The target was a heavy-metal-associated domain-containing protein from Flavobacteriaceae.

Target sequence: MSFLSENVIPGNYGKKFTTDAKHPDEFKQIEENLMKLDGVKDVMFENGSKPTVFVIHTNKVVTVKAIEDKVKELELHAVPTGPFFPLA

Starting nanobody, numbered sequentially along the chain like the target: QVQLVESGGGLVQAGGSLRLSCAASRRLDDSFAMAWFRQAPGKEREFVAKIYIEYGFTTYGDSVKGRFTISRDNAEYLVYLQMDSLKPEDTAVYYCAAIELSSYSGRYSRYRYWGQGTQVTVSS

This is the structural model for those sequences.
Amino acid sequence: MSFLSENVIPGNYGKKFTTDAKHPDEFKQIEENLMKLDGVKDVMFENGSKPTVFVIHTNKVVTVKAIEDKVKELELHAVPTGPFFPLA
Amino acid sequence: QVQLVESGGGLVQAGGSLRLSCAASRRLDDSFAMAWFRQAPGKEREFVAKIYIEYGFTTYGDSVKGRFTISRDNAEYLVYLQMDSLKPEDTAVYYCAAIELSSYSGRYSRYRYWGQGTQVTVSS
């Protein structure tokens, strides 16, 4: 269990988000927009989740707000869920 | 276990093209995504391209978007990376990888299967 604030994702960690996106075109847009953030190493959408879940992997500190704002640029929303997890 | 084997690397002049292939030892079902990564000497491994089997879309790293295309065959055993308009900065070892994206993967969504890599060298 991480004791870090949910407002900040450490480098070399993963974090899951839920989103109101429903169509693969929206998933693609979210992933591509998020990959522009400094410190976002990868974005992955889970299969079969309702609501839709994506995972962020980091290589530098990234704020939850930066992620939420990038998704909001697309007129979509993301909400953090679950704990941070180390990538190794 | 799944084994991934890359092929198709080599030496090419700038502006040229190469097609990399990744053969999987077993069919990967819809719960997987397949990706290409690359690593140049002294640099961190970099995301290149990904294809989602369930959702059917592809994504690309900014440095290769518009020049590289990931695809797979209908049998789900082969993944390709078509690399066009190659630049010297594309020189790297290219790795094929696979990740299972089921909702039961827990909190550790990681690429679990990796190939040995294939060298791509782009001369000026």
């Amino acid at each position: 269990m991480s004791f870090l604030s949910e407002n900040v994702i450490p480098g070399n960690y993963g974090k899951k988000f839920t989103t109101d996106a429903k169509h693969p075109d929206e998933f693609k847009q979210i992933e591509e927009n998020l990959m522009k953030l400094d410190g976002v190493k990868d974005v992955m959408f889970e299969n079969g989740s309702k609501p839709t879940v994506f995972v962020i992997h980091t290589n530098k500190v990234v704020t939850v707000k930066a992620i939420e704002d990038k998704v909001k640029e697309l007129e979509l929303h993301a909400v953090p869920t679950g704990p941070f997890f180390p990538l190794a | 276990q799944v084994q991934l084997v890359e092929s198709g690397g080599g030496l090419v002049q700038a502006g040229g093209s190469l097609r990399l292939s990744c053969a999987a030892s077993r069919r990967l079902d819809d719960s997987f995504a397949m990706a290409w990564f690359r690593q140049a000497p002294g640099k961190e491994r970099e995301f290149v391209a990904k294809i989602y089997i369930e959702y059917g879309f592809t994504t690309y790293g900014d440095s290769v978007k518009g020049r590289f295309t990931i695809s797979r065959d209908n049998a789900e055993y082969l993944v390709y990376l078509q690399m066009d308009s190659l630049k010297p900065e594309d020189t790297a070892v290219y790795y094929c990888a696979a990740i299972e994206l089921s909702s039961y993967s827990g909190r550790y969504s990681r690429y679990r299967y990796w190939g040995q890599g294939t060298q791509v060298t782009v001369s000026s």

All structures and all effects on binding described here were computed, and none was measured.

The first candidate carried L101F in CDR3, and the result was a large predicted loss against the starting design. The binder's Leu101 had rested against Met44 on a target strand, while its backbone hydrogen-bonded to the backbone of the target's loop residue Asn47. With phenylalanine there, the complex could not be modelled reliably. The rigid ring may have been too bulky for the space beside Met44. The starting sequence remained the working design.

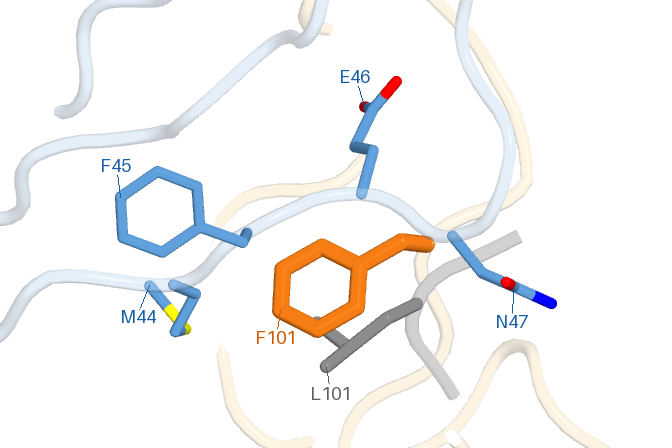
L101F beside the target's Met44, Phe45, Glu46 and Asn47, with the old side chain in gray, the new one in orange and target residues in blue. Each close-up shows one of several predicted models, with close polar atoms joined by dashes; the description keeps to bonds found in a majority of the models.

With R110F, also in CDR3, predicted affinity increased. The binder's Arg110 had formed a hydrogen bond to the backbone of the target's Leu87. Phe110 instead lay against Leu87 and the strand residues Asp42, Val43, Met44, Val55 and His57. Covering this partly nonpolar surface with a ring was probably worth more than the polar contact of a flexible arginine. Elsewhere, the binder's Leu101 gained contact with the target's Asn47 and its Tyr104 with Leu87, while the backbones of its Asp30 and Ser109 lost hydrogen bonds to Asn47 and His57, respectively. R110F was carried into the working design.

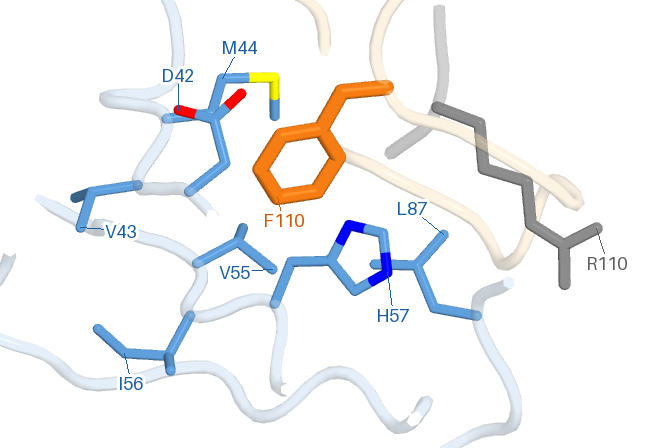
R110F with the target's Asp42, Val43, Met44, Val55, His57 and Leu87.

The CDR2 mutation E54M left predicted binding essentially unchanged. The binder's Glu54 had both touched and hydrogen-bonded to the target's Asn47. Methionine kept the contact without the hydrogen bond, and the backbone of the binder's Asp30 regained its bond to Asn47. Either these changes offset each other or the glutamate's bond contributed little. The mutation was not kept.

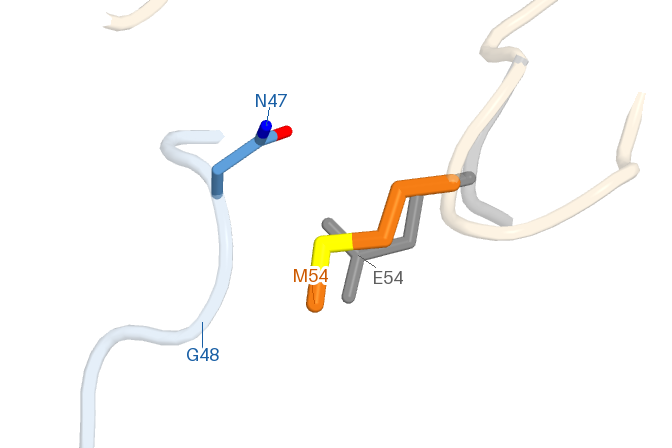
E54M next to the target's Asn47 and Gly48.

A candidate with T58Q, further along CDR2, scored level with the working design. The binder's Thr58 hydrogen-bonded through its backbone to Lys28 on the target's helix, and Gln58 did the same. Because the interaction belonged to the main chain, a longer polar side chain apparently had nothing to add. Threonine was retained.

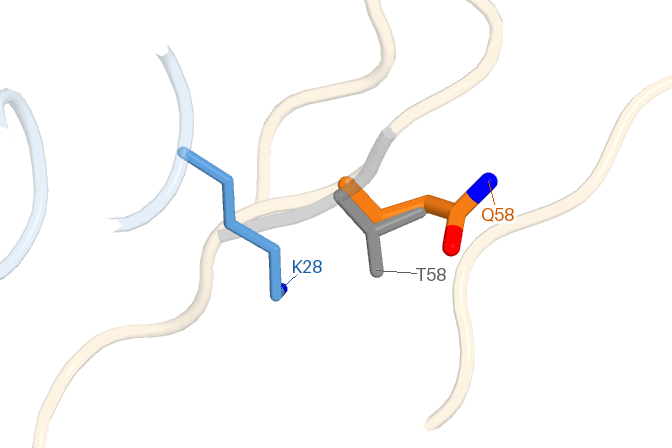
T58Q and the target's Lys28.

Y104L, in CDR3, was predicted to boost binding. The binder's Tyr104 had contacted the target's Met44, Val55, Phe85 and Leu87, with hydrogen bonds from its backbone to Lys16 and Glu46. The smaller leucine sat against Met44, Glu46 and Val55 and kept only the bond to Glu46.

The surrounding contacts also shifted. The binder's Ser109 now hydrogen-bonded to the target's His57 through both backbone and side chain and reached Phe85, while Phe110 lost contact with the target's Asp42, Val43 and Met44. A compact aliphatic side chain may have fitted the patch at Met44 and Val55 better and allowed the loop to settle differently. The working design now carried R110F and Y104L.

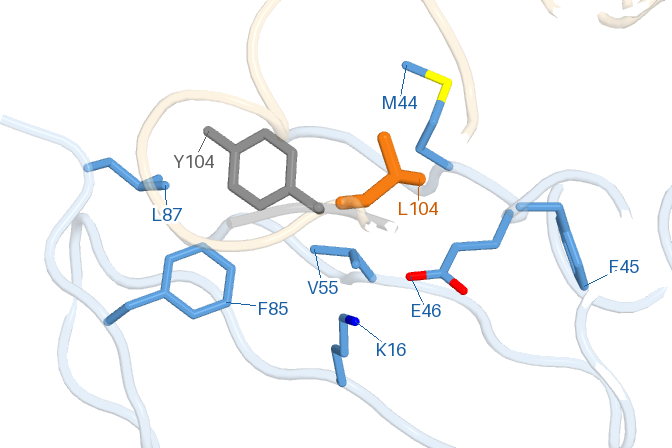
Y104L among the target's Lys16, Met44, Glu46, Val55, Phe85 and Leu87.

At the same position, the L104M candidate was predicted to bind more weakly than the working design. Methionine touched the same target residues as leucine, namely Met44, Glu46 and Val55, and preserved the backbone bond to Glu46, so its own contacts did not explain the difference. However, the binder's Ser109 lost its hydrogen bonds to the target's His57 and its Glu54 lost close contact with Asn47, although Phe110 returned to Met44. Branched leucine may have held the loop in place better than the more flexible methionine, and it was kept.

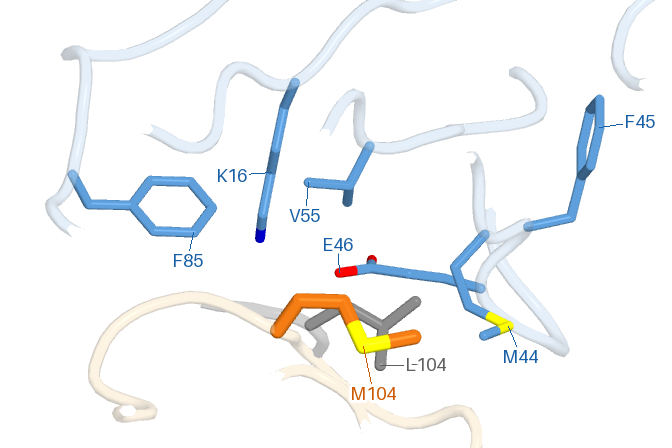
L104M with the target's Met44, Glu46, Val55 and Phe85.

Predicted affinity decreased sharply with F57S in CDR2. The ring of the binder's Phe57 had lain along the target's helix, against Pro24, Phe27 and Lys28. Serine only grazed Pro24 and Lys28 and did not reach Phe27. Its CDR2 neighbours loosened too: Tyr52 lost close contact with the target's Glu31, Glu54 lost that with Asn47, and Tyr55 lost its hydrogen bond to the Glu46 backbone. The ring therefore seemed both to cover a nonpolar patch and to support the rest of the loop. The mutation was discarded.

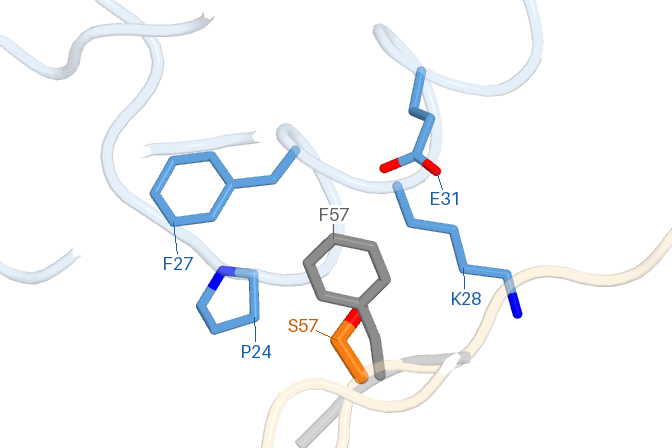
F57S facing the target's Pro24, Phe27, Lys28 and Glu31.

The next candidate, L101H, scored far below the working design. At this stage the binder's Leu101 contacted the target's Met44, Glu46 and Asn47 and still formed its main-chain hydrogen bond with Asn47. No dependable binding arrangement was found for the histidine variant. Like phenylalanine, histidine has a flat, rigid ring, and its polarity would also be a poor match for Met44. Leucine stayed in place.

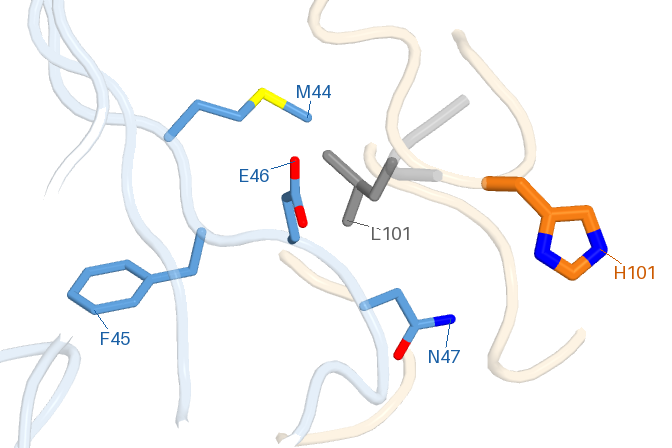
L101H near the target's Met44, Phe45, Glu46 and Asn47.

Removing that side chain with L101G produced a large predicted loss as well. The model again could not place the nanobody with any certainty. Glycine could in principle have kept the backbone bond to the target's Asn47, but it offered nothing to cover Met44 and would have made CDR3 more flexible. Taken with the ring substitutions, this suggested that the site needed to be filled by a side chain close to leucine in size and shape. The working design was unchanged.

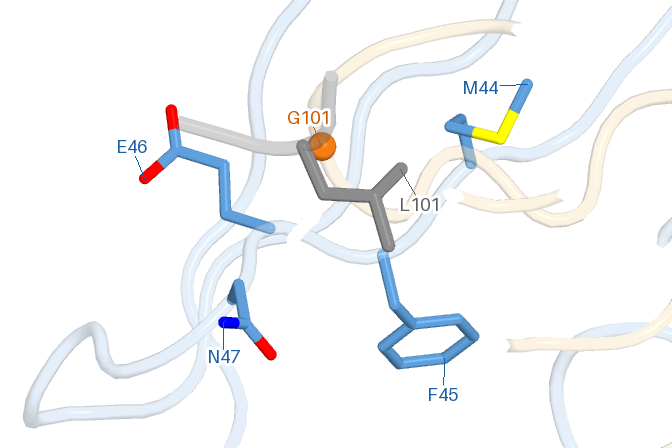
L101G laid onto the earlier design's pose, with the target's Met44, Phe45, Glu46 and Asn47.

S105H, in CDR3, was predicted to diminish binding. The binder's Ser105 had hydrogen-bonded to the target's Lys16, whereas histidine leaned against Lys16 and Phe85 without that bond. The binder's Tyr108 gained a main-chain bond with the target's Ala88, and its Phe110 gained contact with Asp42 and Met44. Against this, the binder lost the hydrogen bond from Tyr55 to the target's Gly48 backbone, the bond from the Ser109 backbone to His57, and the close contact of Glu54 with Asn47. The added surface apparently did not repay the lost polar interactions, and serine was retained.

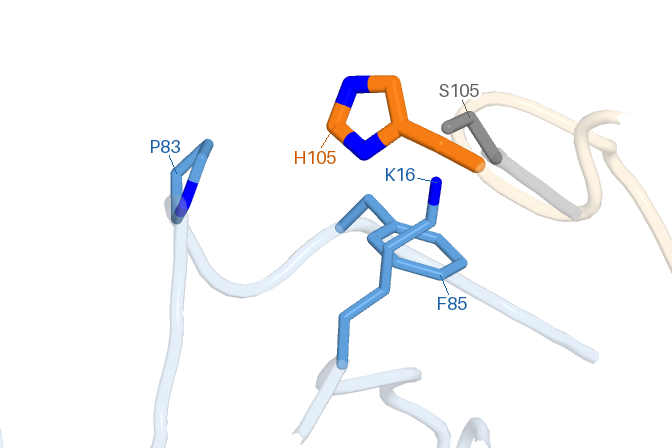
S105H with the target's Lys16, Pro83 and Phe85.

The E54Y candidate showed no clear predicted gain or loss. Tyrosine gave up the hydrogen bond that the binder's Glu54 made to the target's Asn47 and lay against Asn47 and Gly48. New contacts also appeared along the target's helix, between the binder's framework residue Phe47 and Met35, its Thr59 and Lys28, and its Tyr60 backbone and Glu32. These brought no net benefit, and the mutation was not adopted. With glutamate, methionine and tyrosine scoring alike, position 54 appeared tolerant.

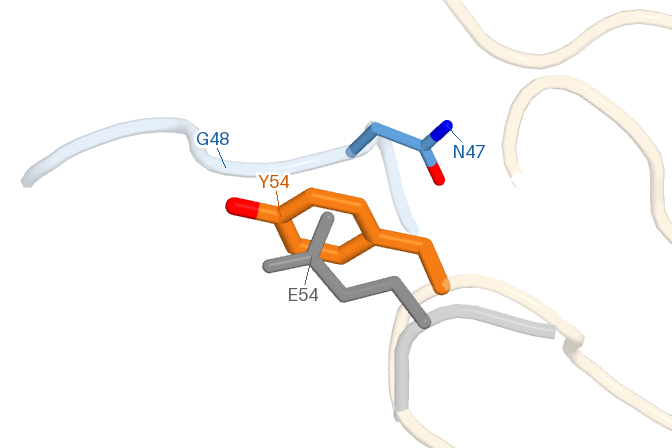
E54Y beside the target's Asn47 and Gly48.

With F57L, the nanobody was predicted to bind much more weakly than the working design. Leucine kept the contacts that the binder's Phe57 made with the target's Pro24 and Lys28, but missed Phe27. The binder's Lys50 and Tyr52 also lost contact with the target's Met44, and Tyr52 no longer lay against Glu31. Hydrophobicity alone was thus insufficient, and the reach and flat face of the ring probably mattered. Phe57 was kept.

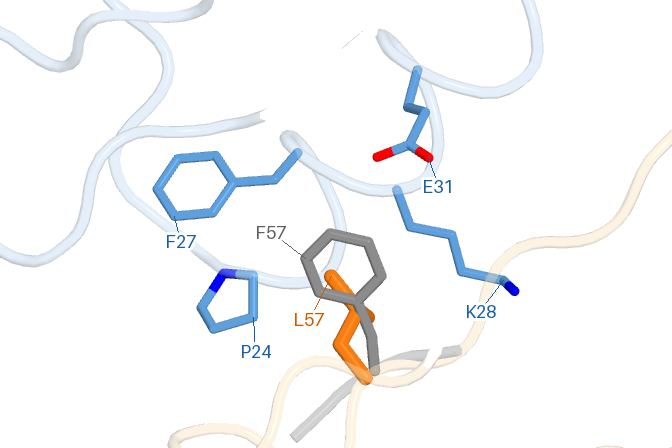
F57L against the target's Pro24, Phe27, Lys28 and Glu31.

Y55H, in CDR2, caused a steep decrease in predicted affinity. The binder's Tyr55 had bridged the target's helix and loop, contacting Pro24, Phe27 and Glu46 and hydrogen-bonding to the backbones of Glu46 and Gly48. Histidine retained only Pro24. The binder's Thr59 gained contact with the target's Lys28, but its Lys50 and Tyr52 lost Met44, and Tyr52 lost close contact with Glu31. The smaller ring was probably too short to span the gap that tyrosine and its hydroxyl had filled, and the mutation was dropped.

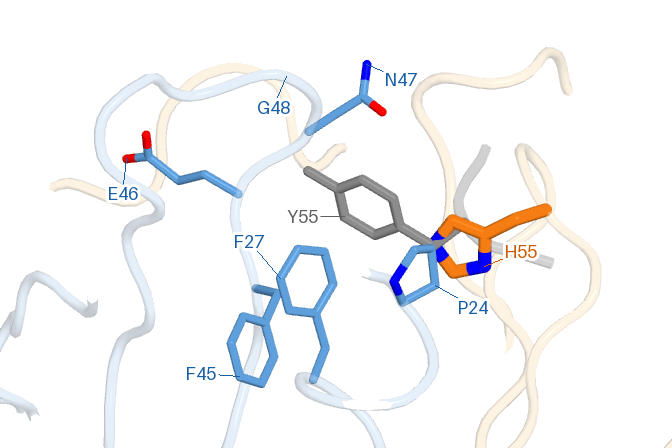
Y55H with the target's Pro24, Phe27, Glu46 and Gly48.

A candidate bearing Y52L, also in CDR2, scored well below the working design, a large predicted loss. The binder's Tyr52 had sat between the target's helix and strand, against Glu31, Met44 and Phe45, with hydrogen bonds to Glu31 and to the backbones of Val43 and Phe45. The leucine variant yielded no trustworthy model of the complex. Leucine lacks both the ring and the hydroxyl, so either loss could have been responsible. Tyrosine remained.

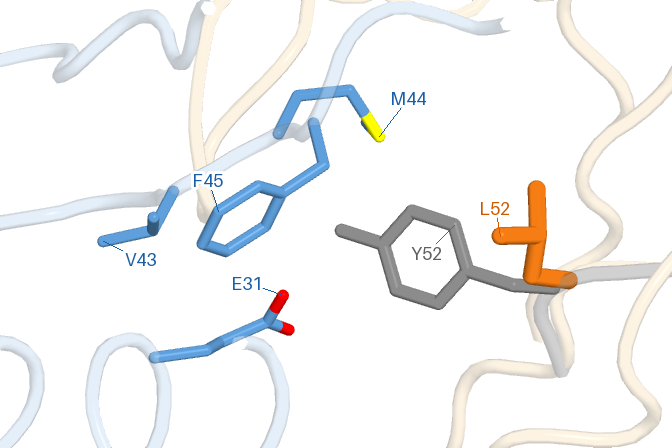
Y52L laid onto the earlier design's pose, with the target's Glu31, Val43, Met44 and Phe45.

F57A was predicted to diminish binding severely. Of the helix residues covered by the binder's Phe57, alanine reached only the target's Pro24. The binder's Thr59 picked up the target's Lys28, but Tyr52, Glu54 and Tyr55 lost the same interactions as in the serine variant. Serine, leucine and alanine had each failed to contact the target's Phe27, which pointed to that aromatic pairing as an important anchor. The working design kept its phenylalanine.

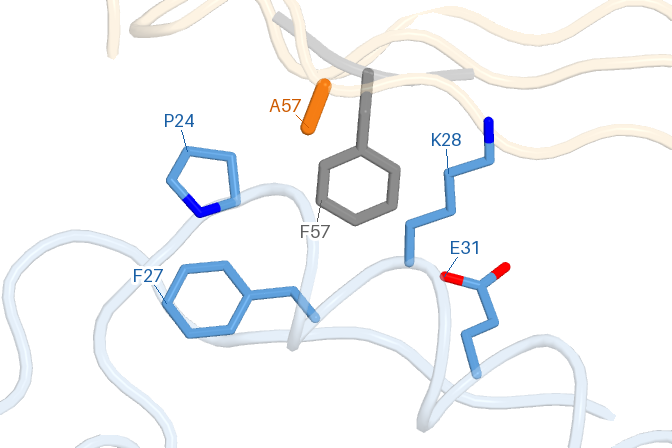
F57A opposite the target's Pro24, Phe27, Lys28 and Glu31.

The charge reversal K50D in CDR2 gave a large predicted loss. The binder's Lys50 had formed salt bridges with the target's Glu31 and Asp42, hydrogen-bonded to the Val43 backbone and touched Met44. With aspartate, the predicted complex was too uncertain to interpret. A short, negative side chain could not have replaced those salt bridges and would probably have been repelled by the acidic pair. The mutation was rejected.

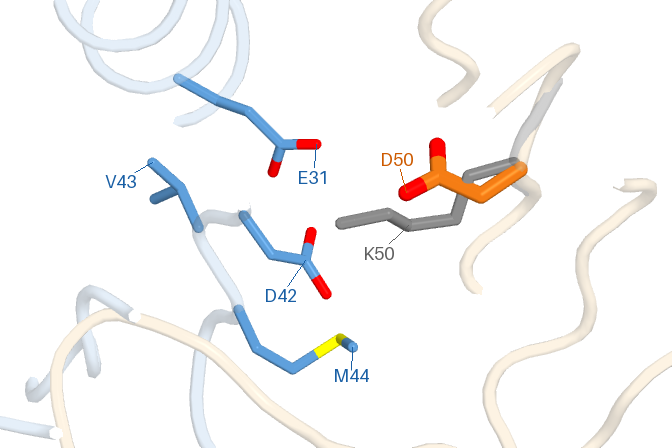
K50D laid onto the earlier design's pose, with the target's Glu31, Asp42, Val43 and Met44.

The best design overall combined R110F and Y104L. It scored far above the starting nanobody in predicted binding, and its interface was modelled with confidence.

Final sequence: QVQLVESGGGLVQAGGSLRLSCAASRRLDDSFAMAWFRQAPGKEREFVAKIYIEYGFTTYGDSVKGRFTISRDNAEYLVYLQMDSLKPEDTAVYYCAAIELSSLSGRYSFYRYWGQGTQVTVSS

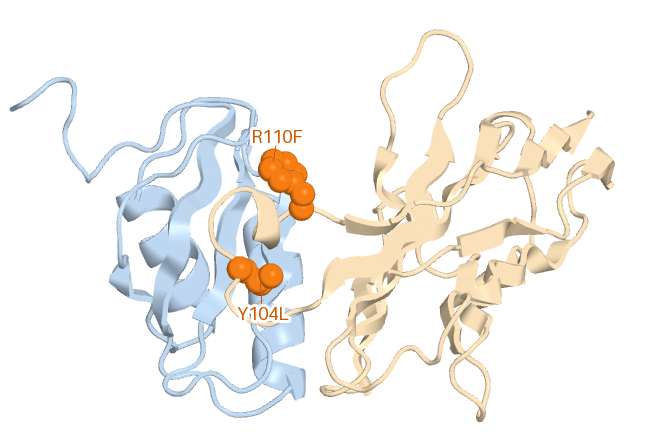
The final complex, with the target in pale blue, the binder in pale orange and the side chains that differ from the start as orange spheres.

The predictions favored a binder that gripped the target's helix and neighbouring strand with CDR2. This called for a long, positive side chain at position 50 facing the target's Glu31 and Asp42, tyrosines at 52 and 55 combining ring contacts with hydrogen bonds to the target's backbone, and phenylalanine at 57 reaching Phe27. In CDR3, they favored leucines at 101 and 104 around the target's Met44, a small hydrogen-bonding residue at 105 for Lys16, and phenylalanine over arginine at 110, where the ring finally rested against His57. Binder positions 54 and 58 accepted the substitutions tested without predicted benefit.

The changes to avoid, by the same predictions, were a negative charge at binder position 50, smaller replacements for the aromatics at 52, 55 and 57, a ring or glycine at 101, tyrosine or methionine in place of leucine at 104, and histidine at 105.